The target was a DUF2247 domain-containing protein from Nocardia: MSDPIEHTAKFRIPASFIVDWARLTPRELHYGYTNQWISSADVVELALGSIVPSGSKMGIVEEISLLLSDELDRIPELMDQLIDRDDRVWTYLALAWVHENQEEFDDPFKTVDLIFADFGYPQDVGEFVTFMPPPPGGVPGYPGLRQRWKDYLEQNRSEFFLSRTPGARNYPREDT

The starting design was a 65-residue minibinder: SLLEEVIKLQKEKASEYMKIVLDEVYSIIEDRAEKGWILWDPDADESDIDRFNVIVDYYIIKALQ

Modelled complex:
């Protein structure tokens, strides 16, 4: 399922931003180019040293093998994680770009709403769009949206940048 | 209003089945607006028509599940 997506949120994300927010697999690079998030020049710049191989899914299989009989309700989520999704990093990068460049957008939260639709209404992004109820116990209104947007970016940065950066977890500078 | 015209056009183009779905969708949207969960005014600006269509499409998908 890698058909190009017709985007209503129209902007590009420069390679100079991407290298600080993600490390892309080759399939994710391909997705970004074919869906017009990056230019040919950006592809060359990203290829110089920021592309990483795809990770193994065997860690998920091992987790499944260890489930207890009263934990089987976790199987649907774990099976979804076995599917490679080349678009998730781009949802994150688009939302990160808007968050860090809000002055370039007339209404950043409108752009968030449009990105939500462009990427198929992902449930985690739904927590900070302007027309959805807050999650249970969540703060209502724009203050809650801003916090959940920040939380989303921090969680996804851990997945798409920190977990993929060679040596980053082996050399914590602030602990020394 | 601009929103009323958009709704009228959507219903005029829709099949009889989709008119029923759209009426349910509009009812949901109105309920969410009354609860304060829509943080912008769909009647305020023509540029928000695409944003309104995002909400409609989202709730159509939920109604068809």
């Amino acid at each position: 399922m890698s058909d190009p997506i017709e985007h209503t949120a129209k902007f590009r994300i420069p390679a100079s931003f991407i290298v600080d927010w993600a490390r892309l697999t080759p399939r994710e690079l391909h997705y970004g180019y074919t869906n017009q998030w990056i230019s040919s020049a950006d592809v060359v710049e990203l290829a110089l040293g920021s592309i990483v191989p795809s990770g193994s899914k065997m860690g998920i299989v091992e987790e499944i093998s260890l489930l207890l009989s009263d934990e089987l309700d976790r199987i649907p989520e774990l099976m979804d994680q076995l599917i490679d999704r080349d678009d998730r990093v781009w949802t994150y990068l688009a939302l990160a770009w808007v968050h860090e460049n809000q002055e370039e957008f007339d209404d950043p939260f409108k752009t968030v709403d449009l990105i939500f639709a462009d990427f198929g209404y992902p449930q985690d992004v739904g927590e900070f769009v302007t027309f959805m109820p807050p999650p249970p116990g969540g703060v209502p209104g724009y203050p809650g949206l801003r916090q959940r947007w920040k939380d989303y970016l921090e969680q996804n940065r851990s997945e798409f940048f920190l977990s993929r950066t060679p040596g980053a977890r082996n050399y914590p500078r602030e602990d020394t | 209003s601009l929103l009323e015209e958009v709704i009228k056009l959507q219903k005029e183009k829709a099949s009889e089945y989709m008119k029923i779905v759209l009426d349910e969708v509009y009812s949901i949207i109105e309920d969410r607006a009354e609860k304060g969960w829509i943080l912008w005014d769909p009647d305020a600006d023509e540029s928000d028509i695409d944003r309104f269509n995002v909400i409609v499409d989202y709730y159509i998908i939920k109604a068809l599940q």

The site centered on a target loop, T130 to P134, flanked by G141, Y142 and L145 and by a helix bearing K110, D113, F116 and A117, with Y121 just beyond. The binder met it mainly through its third helix and the preceding loop. Residues numbered above 65 are the target's, and lower numbers are the binder's unless stated. All structures and shifts in binding were computed, and none was measured. Each trial altered the best design so far, called the reference.

Trial 1 changed I to L at position 38 and L to R at 39. I38 had rested on F131, and L39 among T130, G141, Y142 and L145. Engagement with the target likely faded. No reliable pose emerged, but arginine plausibly suited that largely nonpolar patch poorly.

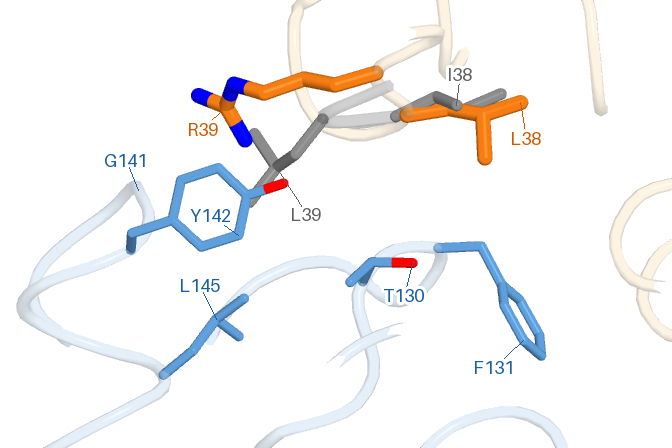
I to L at 38 and L to R at 39, old side chains gray and new orange, with target T130, F131, Y142 and L145 in blue. Each close-up shows one of several predicted models, with close polar atoms joined by dashes; the text follows the consensus of the predictions, so the two can differ.

Trial 2 changed R to K at position 32, which touched P133, and D to N at 50, which formed a salt bridge with K110. Predicted affinity worsened. The pose was uncertain, though neutralizing the partner of K110 may have contributed.

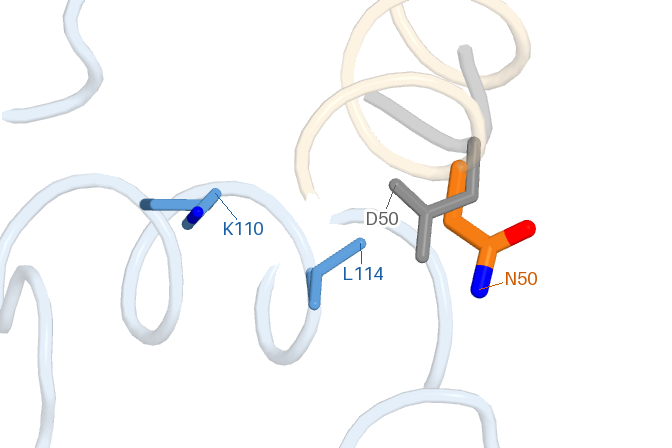
D to N at 50, with target K110 and L114.

Trial 3 changed L to F at position 39, whose backbone hydrogen-bonded to T130 and Y142. Computed affinity was higher, and the variant became the reference. F39 lost the Y142 hydrogen bond but kept the other contacts, while I38 gained M132 and P133. The larger ring probably seated the binder's loop more snugly.

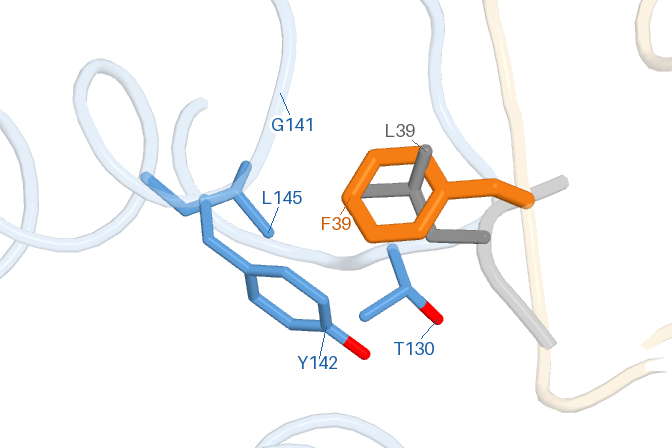
L to F at 39, with target T130, G141, Y142 and L145.

Trial 4 changed S to Y at position 47, which made a backbone hydrogen bond to K110, and I to L at 55, which lay against F131. The variant was dropped, with far worse predicted binding. Without a dependable structure, neither the added bulk nor the shifted branching could be singled out.

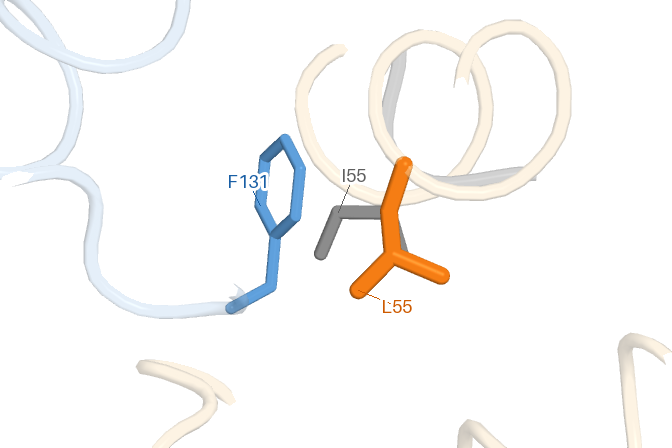
I to L at 55, with target F131.

Trial 5 changed I to F at position 38, F to I at 39, Y to L at 58 and I to F at 61. The first pair had covered T130 to P133; Y58 had touched F116, Y121, F131 and M132, and I61 had touched Y121. Modelled binding was greatly diminished, and no pose was trustworthy. All the replacements were hydrophobic, suggesting that shape mattered too.

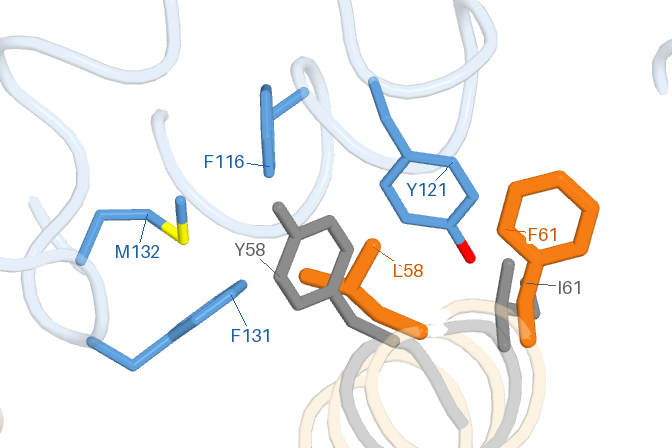
Y to L at 58 and I to F at 61, with target F116, Y121, F131 and M132.

Trial 6 changed I to R at position 38, R to W at 51, V to M at 54 and Y to L at 58. R51 had paired with D107 and D113, and the others had all touched F131. Engagement likely faded sharply. The complex was unresolved, but losing salt bridges while disturbing the packing around F131 could explain the decline.

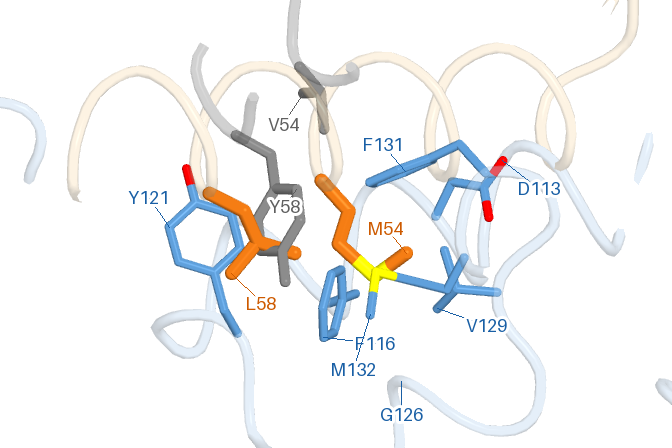
Y to L at 58 and V to M at 54, laid onto the reference pose, with target F116, Y121, F131 and M132.

Trial 7 changed E to K at position 30, F to L at 39, N to D at 53 and V to K at 54. E30 and N53 had no steady target contacts, F39 lay beside Y142 and L145, and V54 touched A117 and F131. Predicted affinity improved greatly, and all four changes entered the reference. K54 touched target T8 and A117 and made a backbone hydrogen bond with Y121, while K30 and D53 found no steady partners. Elsewhere, R51 gained L114 and D50 lost its salt bridge. Lysine's reach and polar tip may have helped, although no change was isolated.

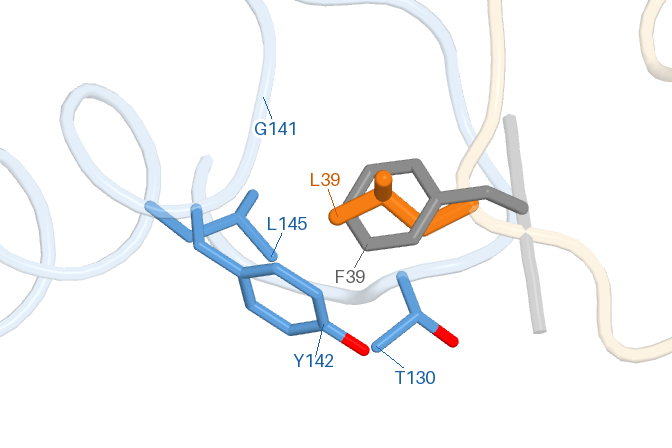
F to L at 39, with target T130, G141, Y142 and L145.

Trial 8 changed K to E at position 30, L to V at 39, F to D at 52 and K to V at 54. Only L39, beside Y142, and K54, beside A117, had steady target contacts. The variant was set aside, its expected binding far worse and its pose unclear. The valines may have been too short, or losing F52 may have unsettled the binder's fold.

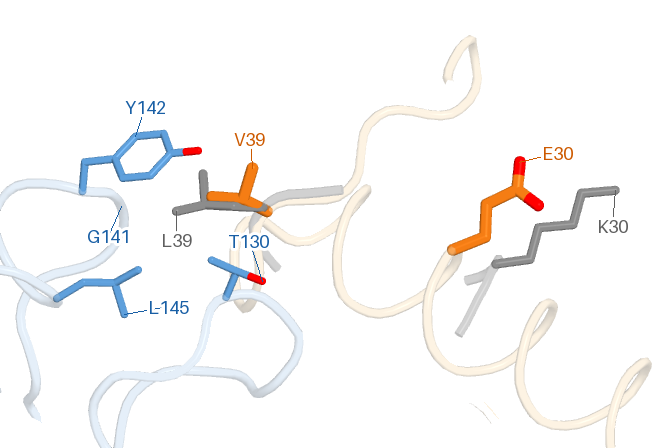
L to V at 39 and K to E at 30, laid onto the reference pose, with target T130, Y142 and L145.

Trial 9 changed W to M at position 37, K to W at 54, I to W at 55 and Y to W at 58. W37 had grazed M132 to P134, while the others covered A117, Y121 and F131. Computed affinity was much lower. No convincing arrangement emerged, perhaps because three tryptophans overcrowded one helix face.

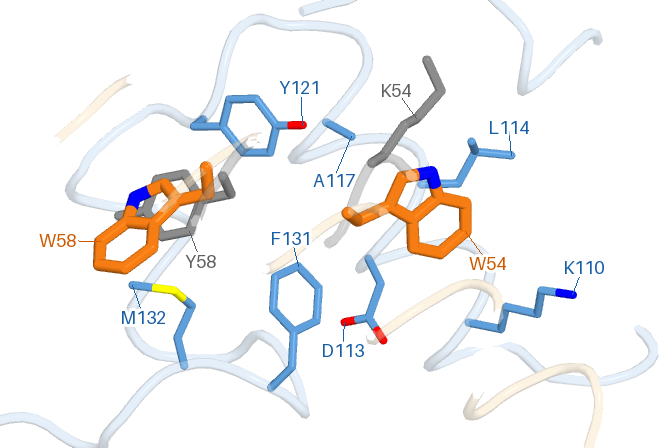
K to W at 54 and Y to W at 58, with target A117, Y121, F131 and M132.

Trial 10 changed L to A at position 39, which lay against G141, Y142 and L145, and D to S at 57, which brushed Y121. Predicted binding was strongly diminished. A39 kept the backbone bond to T130 but no longer reached G141 or L145, probably leaving the patch underfilled. S57 may also have contributed.

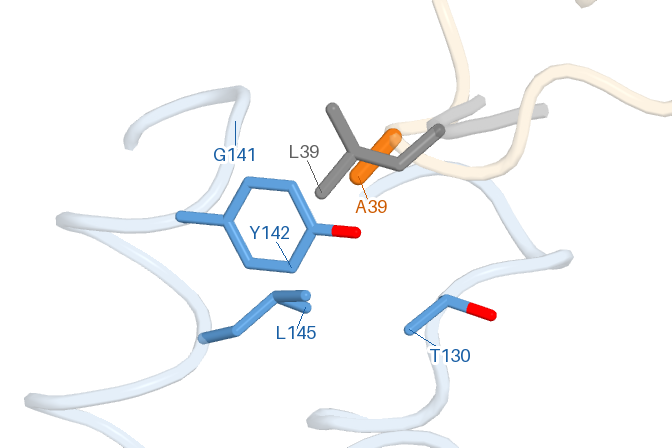
L to A at 39, with target T130, G141, Y142 and L145.

Trial 11 changed L to Y at position 39, in that same patch, and R to D at 51, which paired with D113. Engagement likely weakened greatly. The binder could not be placed reliably, but D51 would be expected to repel D113.

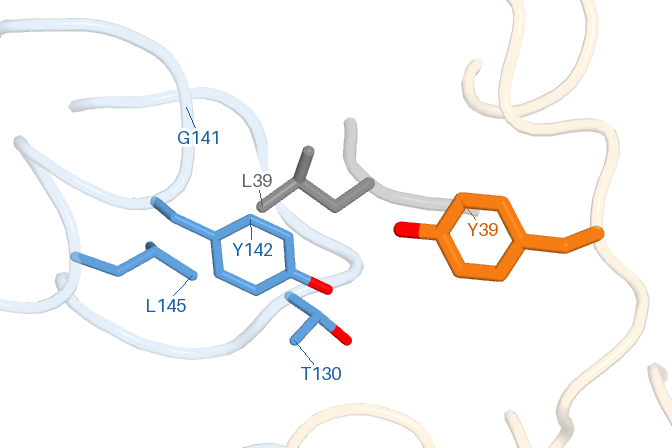
L to Y at 39, laid onto the reference pose, with target T130, Y142 and L145.

Trial 12 changed W to E at position 37, at the fringe of P133, and R to Y at 51, which lay against K110, D113 and L114. Predicted affinity improved, and this variant became the reference. E37 remained peripheral. Y51 kept all three neighbors, hydrogen-bonding to D113, while K54 gained a salt bridge with D118 and W40 a backbone bond with T130. Tyrosine plausibly preserved packing while removing a positive charge beside K110, though E37 may share the credit.

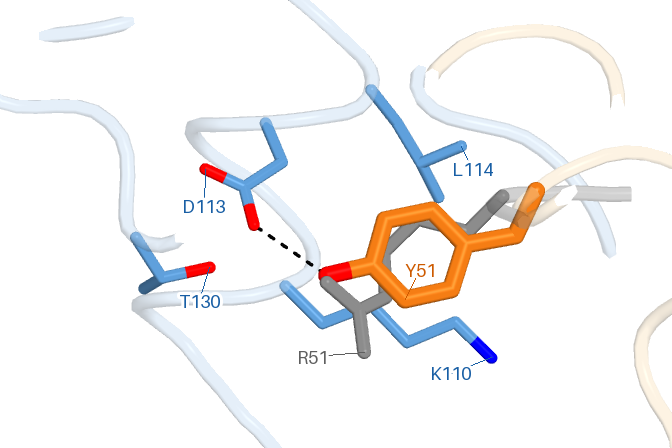
R to Y at 51, with target K110, D113 and L114.

Trial 13 changed R to E at position 32, Y to R at 51, Y to F at 58 and I to R at 61. R32 had touched P133, Y51 had bonded to D113, and the other two had met Y121. Modelled affinity was far lower. E32 scarcely reached P133, R51 paired with D113 but missed L114, and K54 lost D118. F58 and R61 kept their neighbors, so the cost may have lain in those other losses.

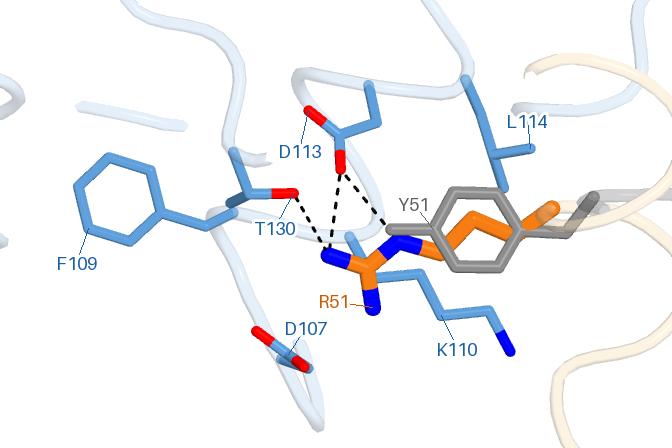
Y to R at 51, with target K110, D113, L114 and T130.

Trial 14 changed I to Q at position 38, which nestled against F131, M132 and P133. The variant was dropped for far poorer predicted binding. Its pose was uncertain, but a polar amide probably could not replace isoleucine on this nonpolar surface.

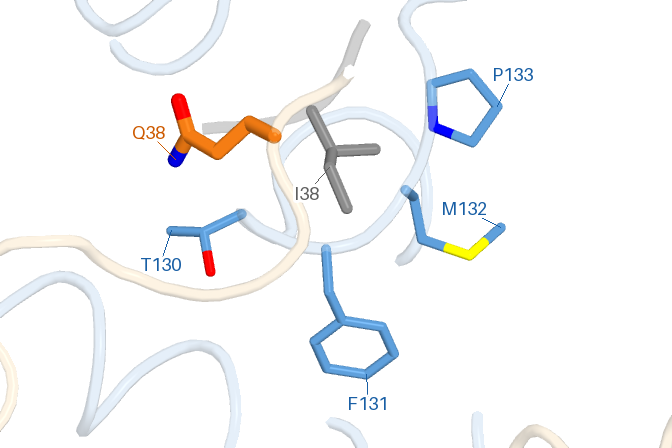
I to Q at 38, with target F131, M132 and P133.

Trial 15 changed L to Y at position 39 and W to S at 40. Both had made backbone bonds with T130, and W40 also touched F131. Computed binding was greatly diminished. Y39 kept its contacts and added a hydrogen bond to the G141 backbone, whereas S40 held none steadily, making the missing tryptophan the likelier cause.

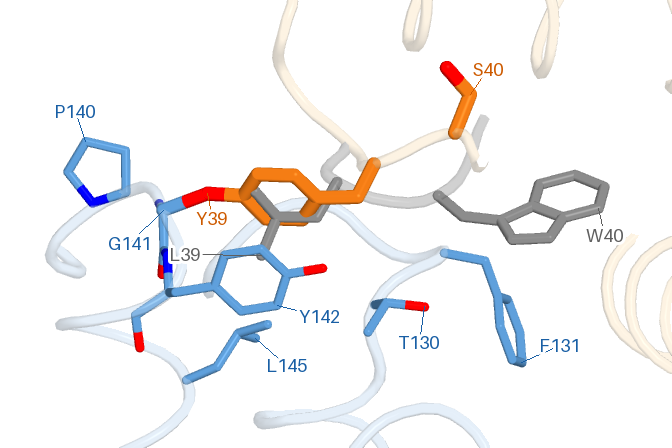
L to Y at 39 and W to S at 40, with target T130, F131, G141 and Y142.

Trial 16 changed D to A at position 57, which only skimmed Y121. Engagement likely fell steeply. A57 skimmed Y121 too, so the contacts did not explain the result.

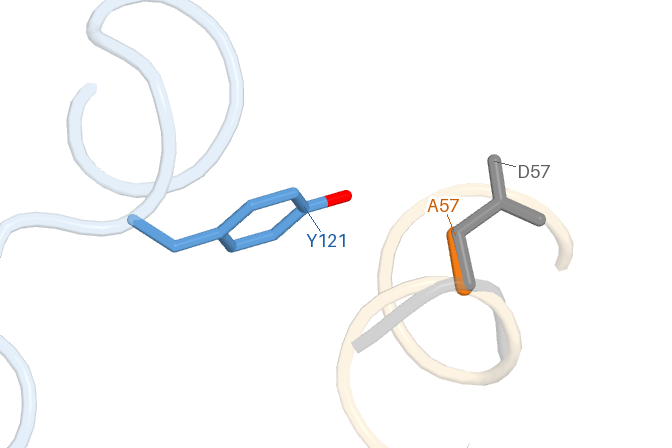
D to A at 57, with target Y121.

Trial 17 changed I to P at position 55, which leaned on F131. Predicted affinity worsened greatly, with no credible pose. Proline lacks a backbone amide hydrogen and probably disrupted the third helix.

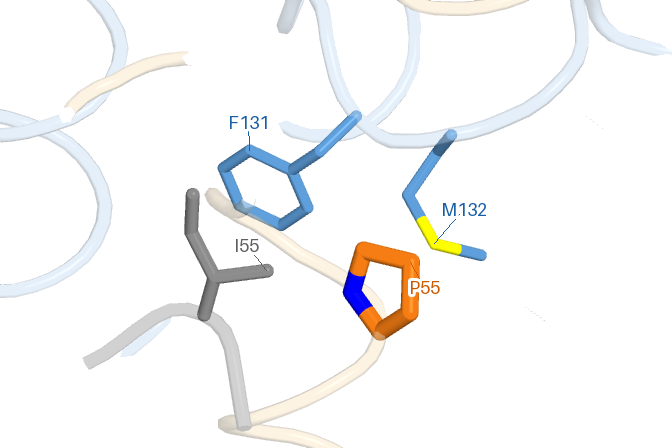
I to P at 55, laid onto the reference pose, with target F131 and M132.

The best design came from trial 12 and carried K30, E37, Y51, D53 and K54. Its interface was modelled with confidence, and its predicted binding far exceeded that of the start.

Its sequence was: SLLEEVIKLQKEKASEYMKIVLDEVYSIIKDRAEKGEILWDPDADESDIDYFDKIVDYYIIKALQ

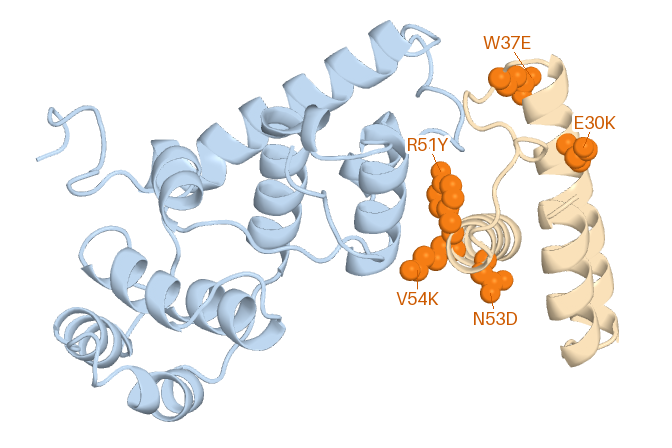
The final complex, target pale blue and binder pale orange, with side chains differing from the start as orange spheres.

The predictions favored a binder loop that paired its backbone with target T130 and presented hydrophobic side chains: isoleucine at 38 against F131 to P133, leucine or phenylalanine at 39 against Y142 and L145, and tryptophan at 40. Phenylalanine won the only isolated comparison at 39, although the best design carried leucine. On the binder's third helix, they favored I55, Y58 and I61 over the target's aromatic residues, tyrosine at 51 beside K110 and D113, and lysine at 54 within reach of D118, mostly on evidence from combined changes. They also favored keeping D57, for unclear reasons. They disfavored polar residues at 38, small or charged ones at 39, serine at 40, and proline or clustered tryptophans in the contacting helix.